The surface this binder covers is an exposed strand edge and the helix beside it, with a largely hydrophobic groove between them. It belongs to an anti-sigma regulatory factor (Ser/Thr protein kinase) from Eubacterium cellulosolvens. All structures and binding effects described here are computed predictions, not experimental measurements.

Target sequence: MNGNVTVELTIESKLENVELLTDWINTIMEGCSYPRKIQTKIDVVIDELFSNIVYYAYPDFVGKTTIRLEIPEDRSSLTMVFIDSGEEYNPLVFEDPDITLPADDRAIGGLGILVVKSLMDDIRYERKDNQNFLSLYKATT

Starting minibinder, 73 residues: ELDVVERLILNLNKILPKFAGATIKVTVPFPDGTTKTATITIDPDKVTKVEVTKNEDGTYTLRAYDKDGNEVN

A model of the two together, with the target as the first chain:
């Protein structure tokens, strides 16, 4: 019961890095023997959230994002934290899409956060030290 | 047989070559029930292999090596 191993990846906040991030997380979760149904949920969450960070946190330049996994020894849960130093952006405030916008404009954020909320057991946002922290928790039982 | 730290490091080695330009950091808790940790930072542009040793006291030693087999500190 003594604490978690933590692994962090820091990468450029570019849409083409979504596949790299997904591959990284899938390899780690499978290697740590997380159930596939949990891996699948995390893949969906990454796809929705990383794209939003790329779009909203760094509108004028390519920044960096850190993705932290906190893995208990018994793999009873997973905590995933997205950390960036971009503009303040709390995705939790967009609970409903603005359906008055064209569909391609709406695809950026609104439905994605509802899906993330349905897949995770807890989600928390904090702006601290000029960084955005988005923490996601999933029990594996 | 392998614990979560050992599994993590083994699987990390599978993916290091893909991550040029990235940074990876691994933090391992001490077994003494405190909040103390040990941390290694891995630059995949320089590091091609990471090794883990589980010590008799339950701590871990993490080592990183470059393409020529030299340890990177």

The binder lays its first helix along the groove and pairs its first strand with the target's, through backbone hydrogen bonds from binder T23, K25 and T27 to target T10, E8 and T6. Each mutant is made from, and compared with, the reference: the best design so far, initially the starting sequence.

Problem 1. Is it true that V4->R/V26->Q would leave predicted binding unaffected?

Solution. No, it drops sharply. In the reference, binder V4 sits against target V5, I71, E73 and R75, while binder V26 grazes the target strand. The mutant cannot be placed reliably. A positive charge near target R75 and a polar group beside the groove are both plausible causes.

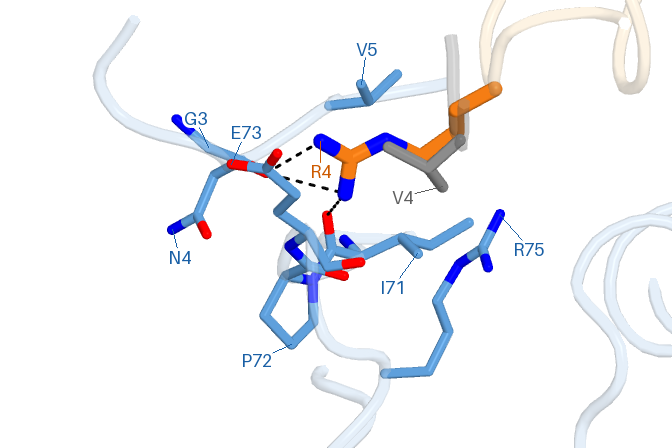
V4->R is shown near target V5, I71, E73 and R75, with the old side chain gray, the new one orange and target residues blue. These views use one predicted model apiece and draw its polar contacts as dashes; the discussion ignores those that don't recur across predictions.

Problem 2. Does L8->Q weaken or strengthen modelled binding?

Solution. It weakens it greatly. L8, on the binder helix, reaches target V5, V7 and I28, bridging strand and helix. Glutamine touches target I28 and C32 but neither valine, and binder R7 loses its hydrogen bond to target S33. A polar amide probably suits this greasy site poorly.

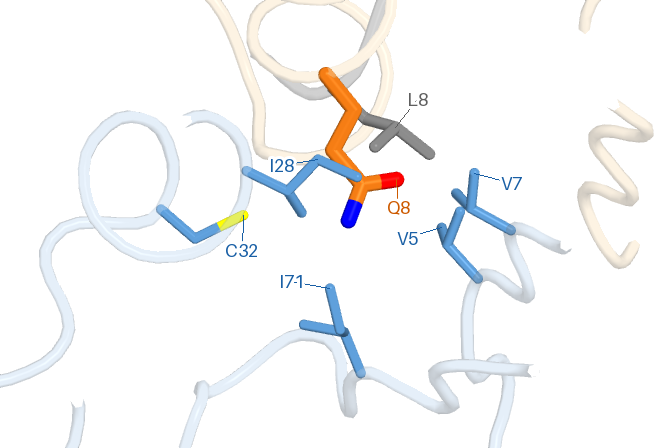
L8->Q is shown with target V5, V7, I28 and C32.

Problem 3. Is predicted binding worse or better with R7->Y/K18->H?

Solution. Much worse. Binder R7 hydrogen-bonds to target S33 and the G31 backbone; tyrosine instead bonds to the target T27 backbone and rests on T27 and G31. Farther along the binder helix, H18 trades a salt bridge with target D23 for contact with L20. Binder V4 and L8 also lose some packing, and neither mutation can be blamed alone.

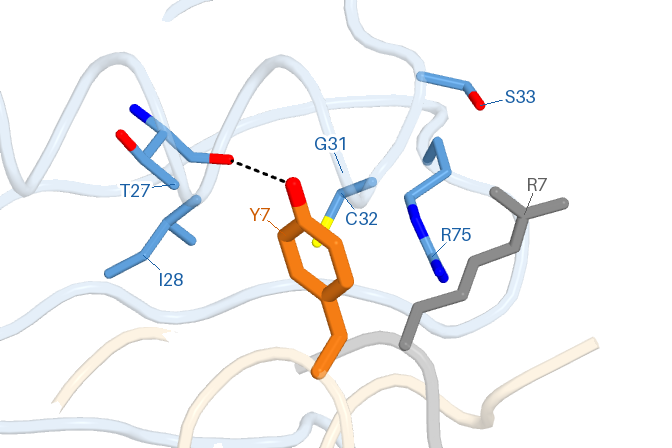
R7->Y is shown with target T27, G31, S33 and R75.

Problem 4. Is it true that L8->M would leave computed binding unaffected?

Solution. No, it drops. Methionine keeps target V7 and I28 but lets go of target V5, as does binder V4. The penalty is milder than with glutamine, suggesting that hydrophobicity matters here and that leucine's branched shape adds a better fit.

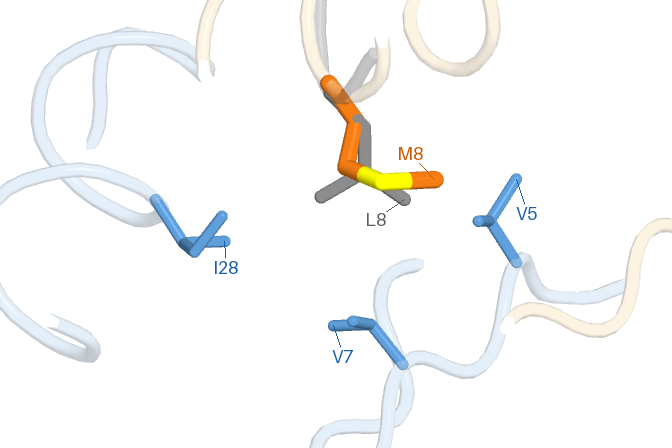
L8->M is shown with target V5, V7 and I28.

Problem 5. Does I15->W/F19->M weaken or strengthen predicted binding?

Solution. It weakens it severely. On the binder helix, W15 retains isoleucine's contacts with target W24 and T27 and adds a hydrogen bond to D23. In the following loop, M19 keeps target L9 and L20 but loses W24. Binder V4 and V5 shed contacts too, so the bulky tryptophan may be shifting the helix.

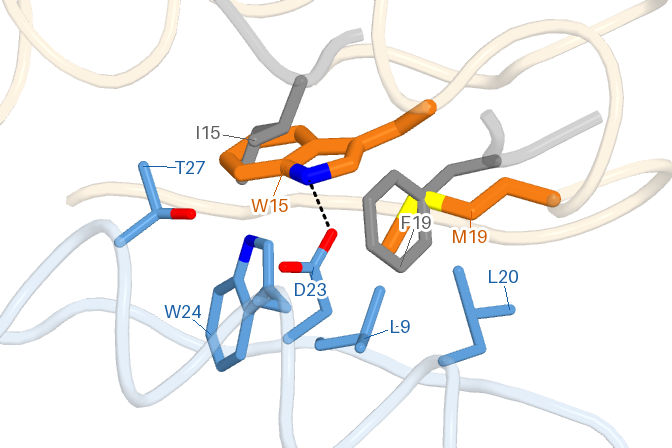
I15->W/F19->M is shown with target L9, L20, D23, W24 and T27.

Problem 6. Is modelled binding worse or better with F19->L/P29->F?

Solution. Better, and this mutant becomes the reference. P29, on the binder strand, rests against target G3 and N4; phenylalanine makes a backbone hydrogen bond with N4 and leans on T6. Proline lacks a backbone NH, so replacing it plausibly extends the strand pairing. Binder L19 keeps target L20 and W24 but loses L9, and binder K18 loses its salt bridge. The gain belongs to the two mutations jointly.

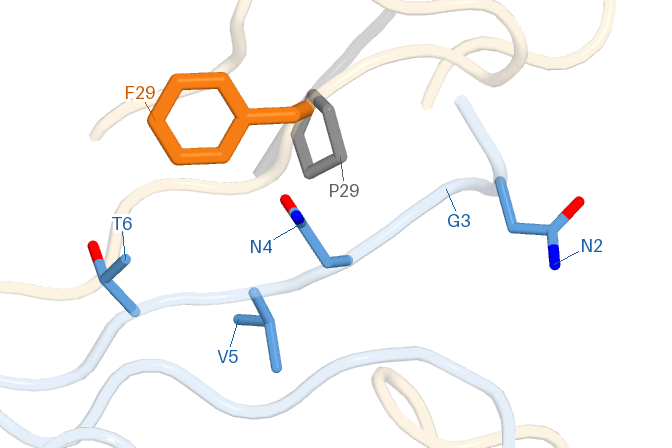
P29->F is shown with target G3, N4 and T6.

Problem 7. Is it true that F29->T would leave predicted binding unaffected?

Solution. No, it falls steeply. Threonine preserves the backbone bond to target N4 but loses the packing against T6, and binder V4 comes away from target V5, I71 and E73. The backbone bond alone appears insufficient; the large ring may help seat the whole binder.

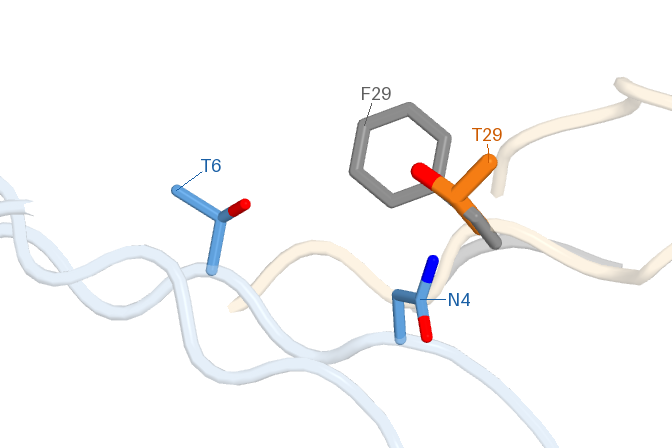
F29->T is shown with target N4 and T6.

Problem 8. Does A20->K weaken or strengthen computed binding?

Solution. Neither; it is about steady, and the reference stays. Binder A20, in a loop, only brushes target L20, and lysine finds no lasting partner. Binder I24 loses contact with target L9 at no evident cost. The new charge probably stays in solvent.

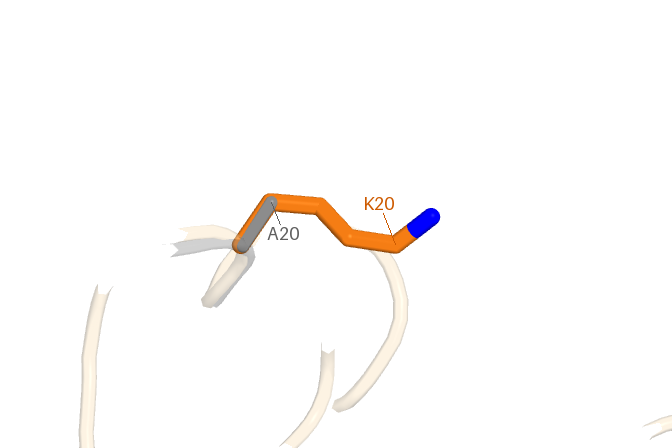
A20->K is shown with no target residue near enough to draw.

Problem 9. Is predicted binding worse or better with F30->N?

Solution. Better, so N30 joins L19 and F29 in the reference. Binder F30, in the loop after the pairing strand, has no persistent target contact, and asparagine merely skims target N4. These contacts do not explain the gain, though a small polar residue might suit the loop's shape or exposure.

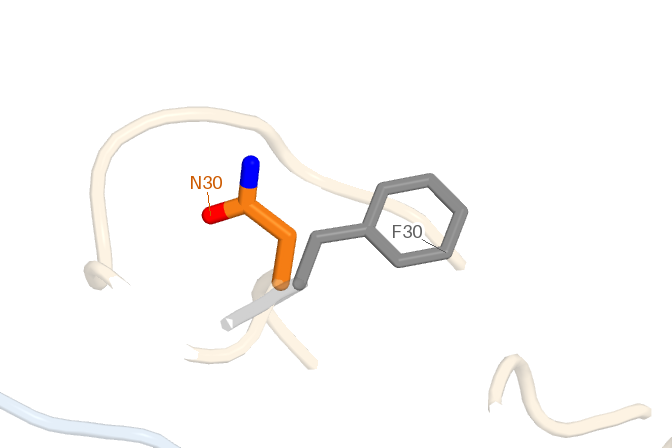
F30->N is shown with no target residue near enough to draw.

Problem 10. Is it true that L8->Q/A22->I would leave modelled binding unaffected?

Solution. No, it drops heavily, and no dependable bound arrangement emerges. In the reference, binder L8 meets target V5, V7 and I28, while loop residue A22 lightly touches target L9, T10 and I11. L8->Q is already very damaging alone, so this says little about isoleucine at position 22.

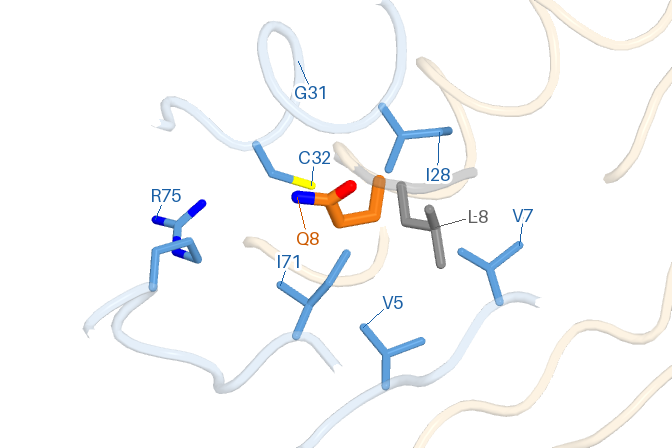
L8->Q is overlaid on the reference pose, near target V5, V7 and I28.

Problem 11. Does N11->T/V28->Y weaken or strengthen predicted binding?

Solution. It weakens it. On the binder helix, N11 touches target G31, and threonine adds T27 and I28. Binder strand position 28 stays at the fringe of target N4 and V5. Elsewhere some contacts form, but binder R7, I24 and F29 lose target C32, L9 and T6, respectively. Those losses may outweigh the added packing.

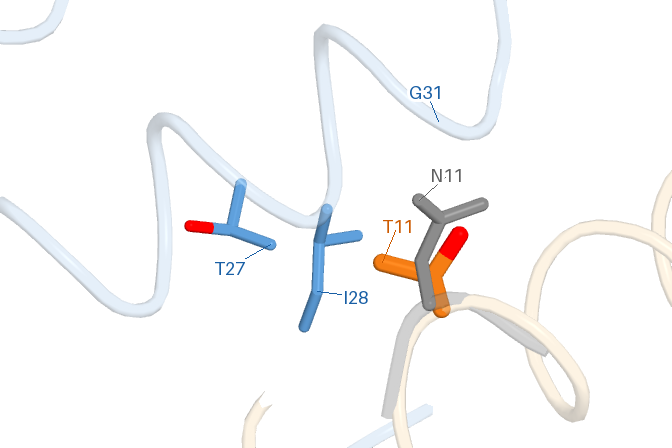
N11->T is shown with target T27, I28 and G31.

Problem 12. Is computed binding worse or better with K25->Y/T27->I?

Solution. Neither; it is essentially unchanged, and the reference stays. Both binder strand positions keep their backbone bonds, to target E8 and T6 respectively, and add packing on those partners. Binder I24, V26 and F29 lose packing in exchange. The pairing runs through the main chain, which probably explains the tolerance for these strand-friendly residues.

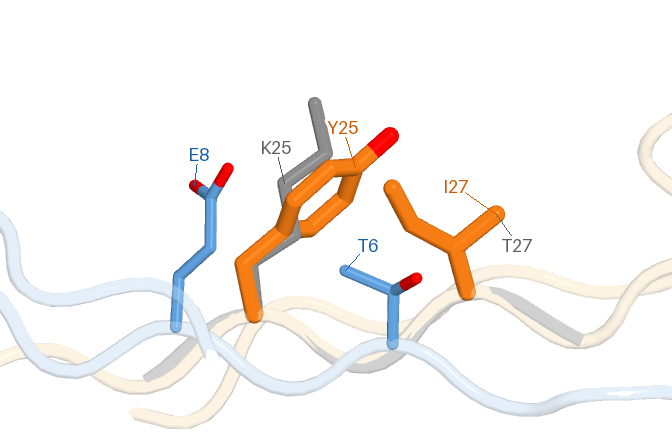
K25->Y/T27->I is shown with target T6 and E8.

Problem 13. Is it true that L8->R would leave predicted binding unaffected?

Solution. No, it plunges, and the binder has no credible placement. Arginine would bring a long, charged side chain to where leucine meets target V5, V7 and I28. Burying that charge among hydrocarbons is likely too costly.

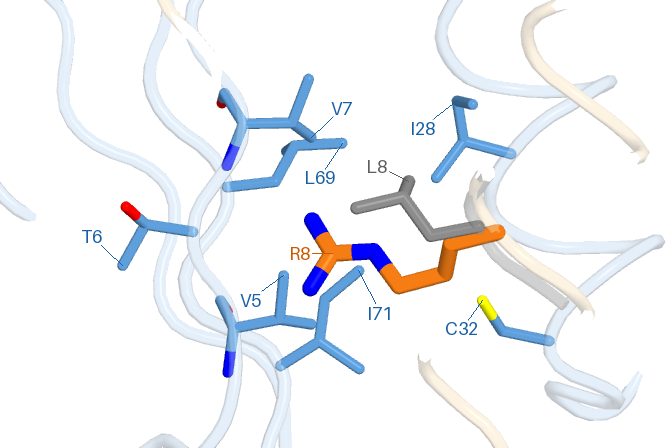
L8->R is overlaid on the reference pose, near target V5, V7, I28 and I71.

Problem 14. Does V4->P/D32->N weaken or strengthen modelled binding?

Solution. It weakens it greatly. Binder P4 keeps target E73 and gains a backbone hydrogen bond to R75, but gives up valine's contacts with target V5 and I71. Binder R7 also loses its hold on target G31, C32 and S33. The loop mutation D32->N removes only a faint contact with target N2, so a disturbed start of the helix is the likelier, though unproven, cause.

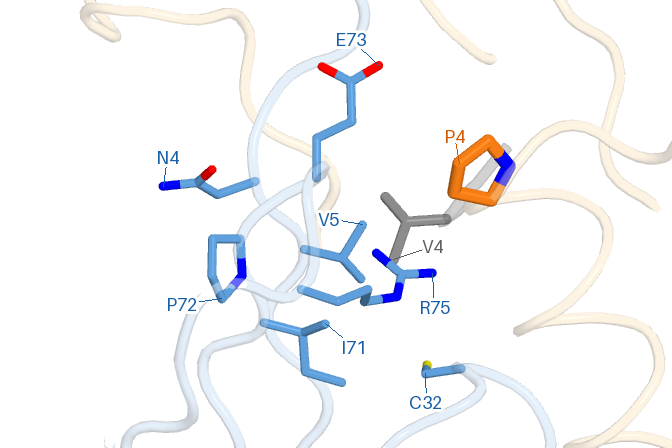
V4->P is shown with target V5, I71, E73 and R75.

Problem 15. Is predicted binding worse or better with L12->P?

Solution. Far worse, with no trustworthy model of the complex. Binder L12 only grazes target W24 and I28, but it lies mid-helix. Proline there removes a helical hydrogen bond and probably distorts the scaffold that presents binder L8 and I15.

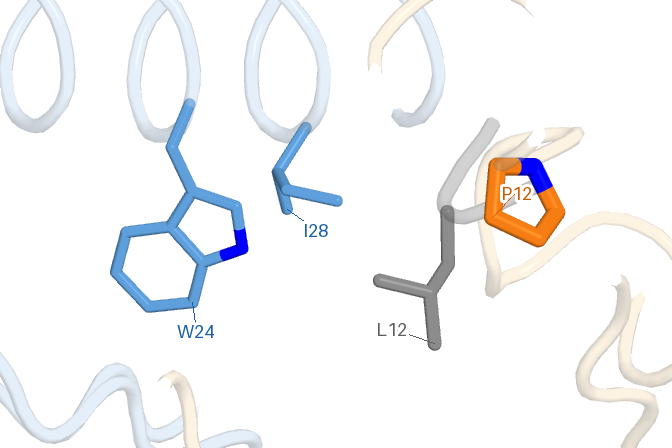
L12->P is overlaid on the reference pose, near target W24 and I28.

Problem 16. Is it true that A22->L/K25->Q would leave computed binding unaffected?

Solution. No, it drops. Binder L22 settles against target L9 and I11, which alanine hardly reaches, and binder Q25 keeps the backbone bond to target E8. The contacts offer no explanation for the loss.

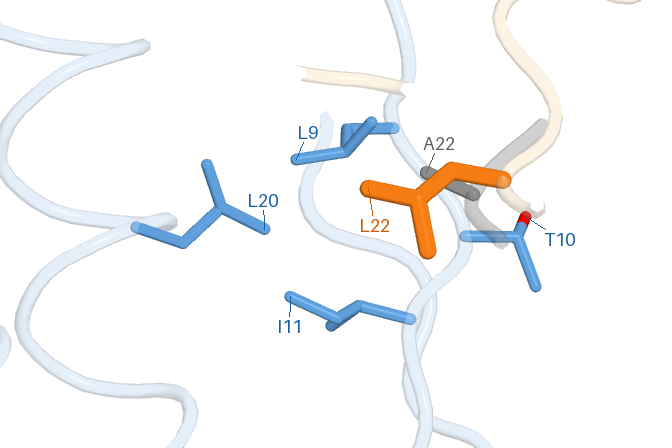
A22->L is shown with target L9, T10, I11 and L20.

Problem 17. Does L19->M/D32->H weaken or strengthen predicted binding?

Solution. Neither; it holds about level, and the reference stays. In this reference, binder L19 touches target L9, L20 and W24, and methionine does the same. Binder H32 loses only a marginal contact with target N2. Tolerance of M19 hints that W15 is the main trouble in Problem 5, although the backgrounds differ.

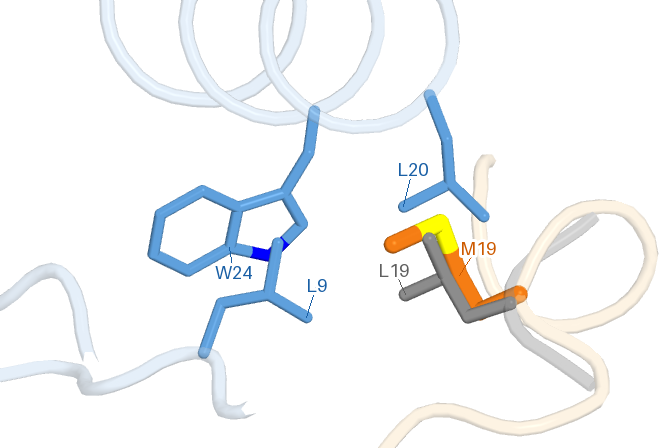
L19->M is shown with target L9, L20 and W24.

Problem 18. Is modelled binding worse or better with V5->I/K25->M?

Solution. Neither; it is about the same, and the mutations are not kept. Isoleucine at binder helix position 5 turns a glancing contact with target V5 into firmer packing, while binder M25 preserves the backbone bond to target E8. Again, lysine's charge seems dispensable at position 25.

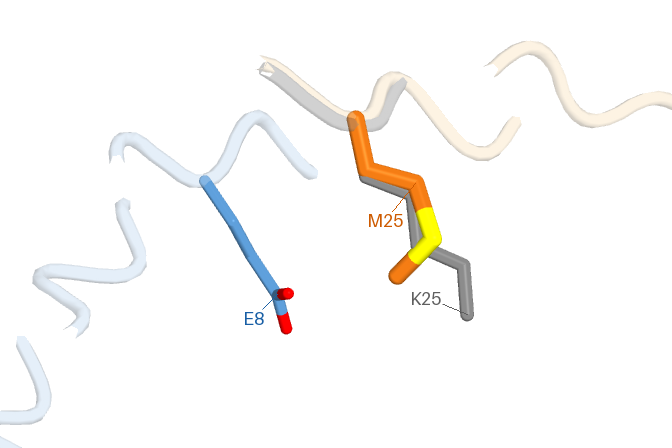
K25->M is shown with target E8.

The best design overall is the mutant from Problem 9, which carries F19->L/P29->F/F30->N. It is predicted to bind far better than the start, with a confidently modelled interface.

Final sequence: ELDVVERLILNLNKILPKLAGATIKVTVFNPDGTTKTATITIDPDKVTKVEVTKNEDGTYTLRAYDKDGNEVN

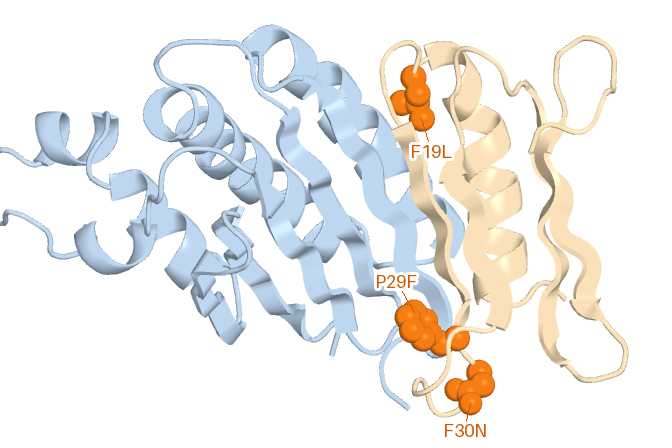
The whole final complex is shown with the target pale blue, the binder pale orange and the side chains that differ from the start as orange spheres.

The predictions favor a binder that fills the groove with an unbroken helix and pairs with the target's strand edge. On the helix, they favor leucine at position 8, against target V5, V7 and I28, over methionine and far over polar or charged residues. They also support keeping a compact hydrophobic V4, a hydrogen-bonding R7 and a medium-sized I15, although that evidence comes from paired mutations. Binder position 19 accepts leucine or methionine against target L9, L20 and W24.

Along the binder strand, the predictions favor backbone pairing at positions 23, 25, 27 and 29, with freedom of side chain at 25 and 27, a large aromatic residue at 29, and a small polar asparagine following at 30. They argue against proline in the helix, polarity or charge in the groove, and bulk added merely for extra contacts, which do not reliably improve predicted binding.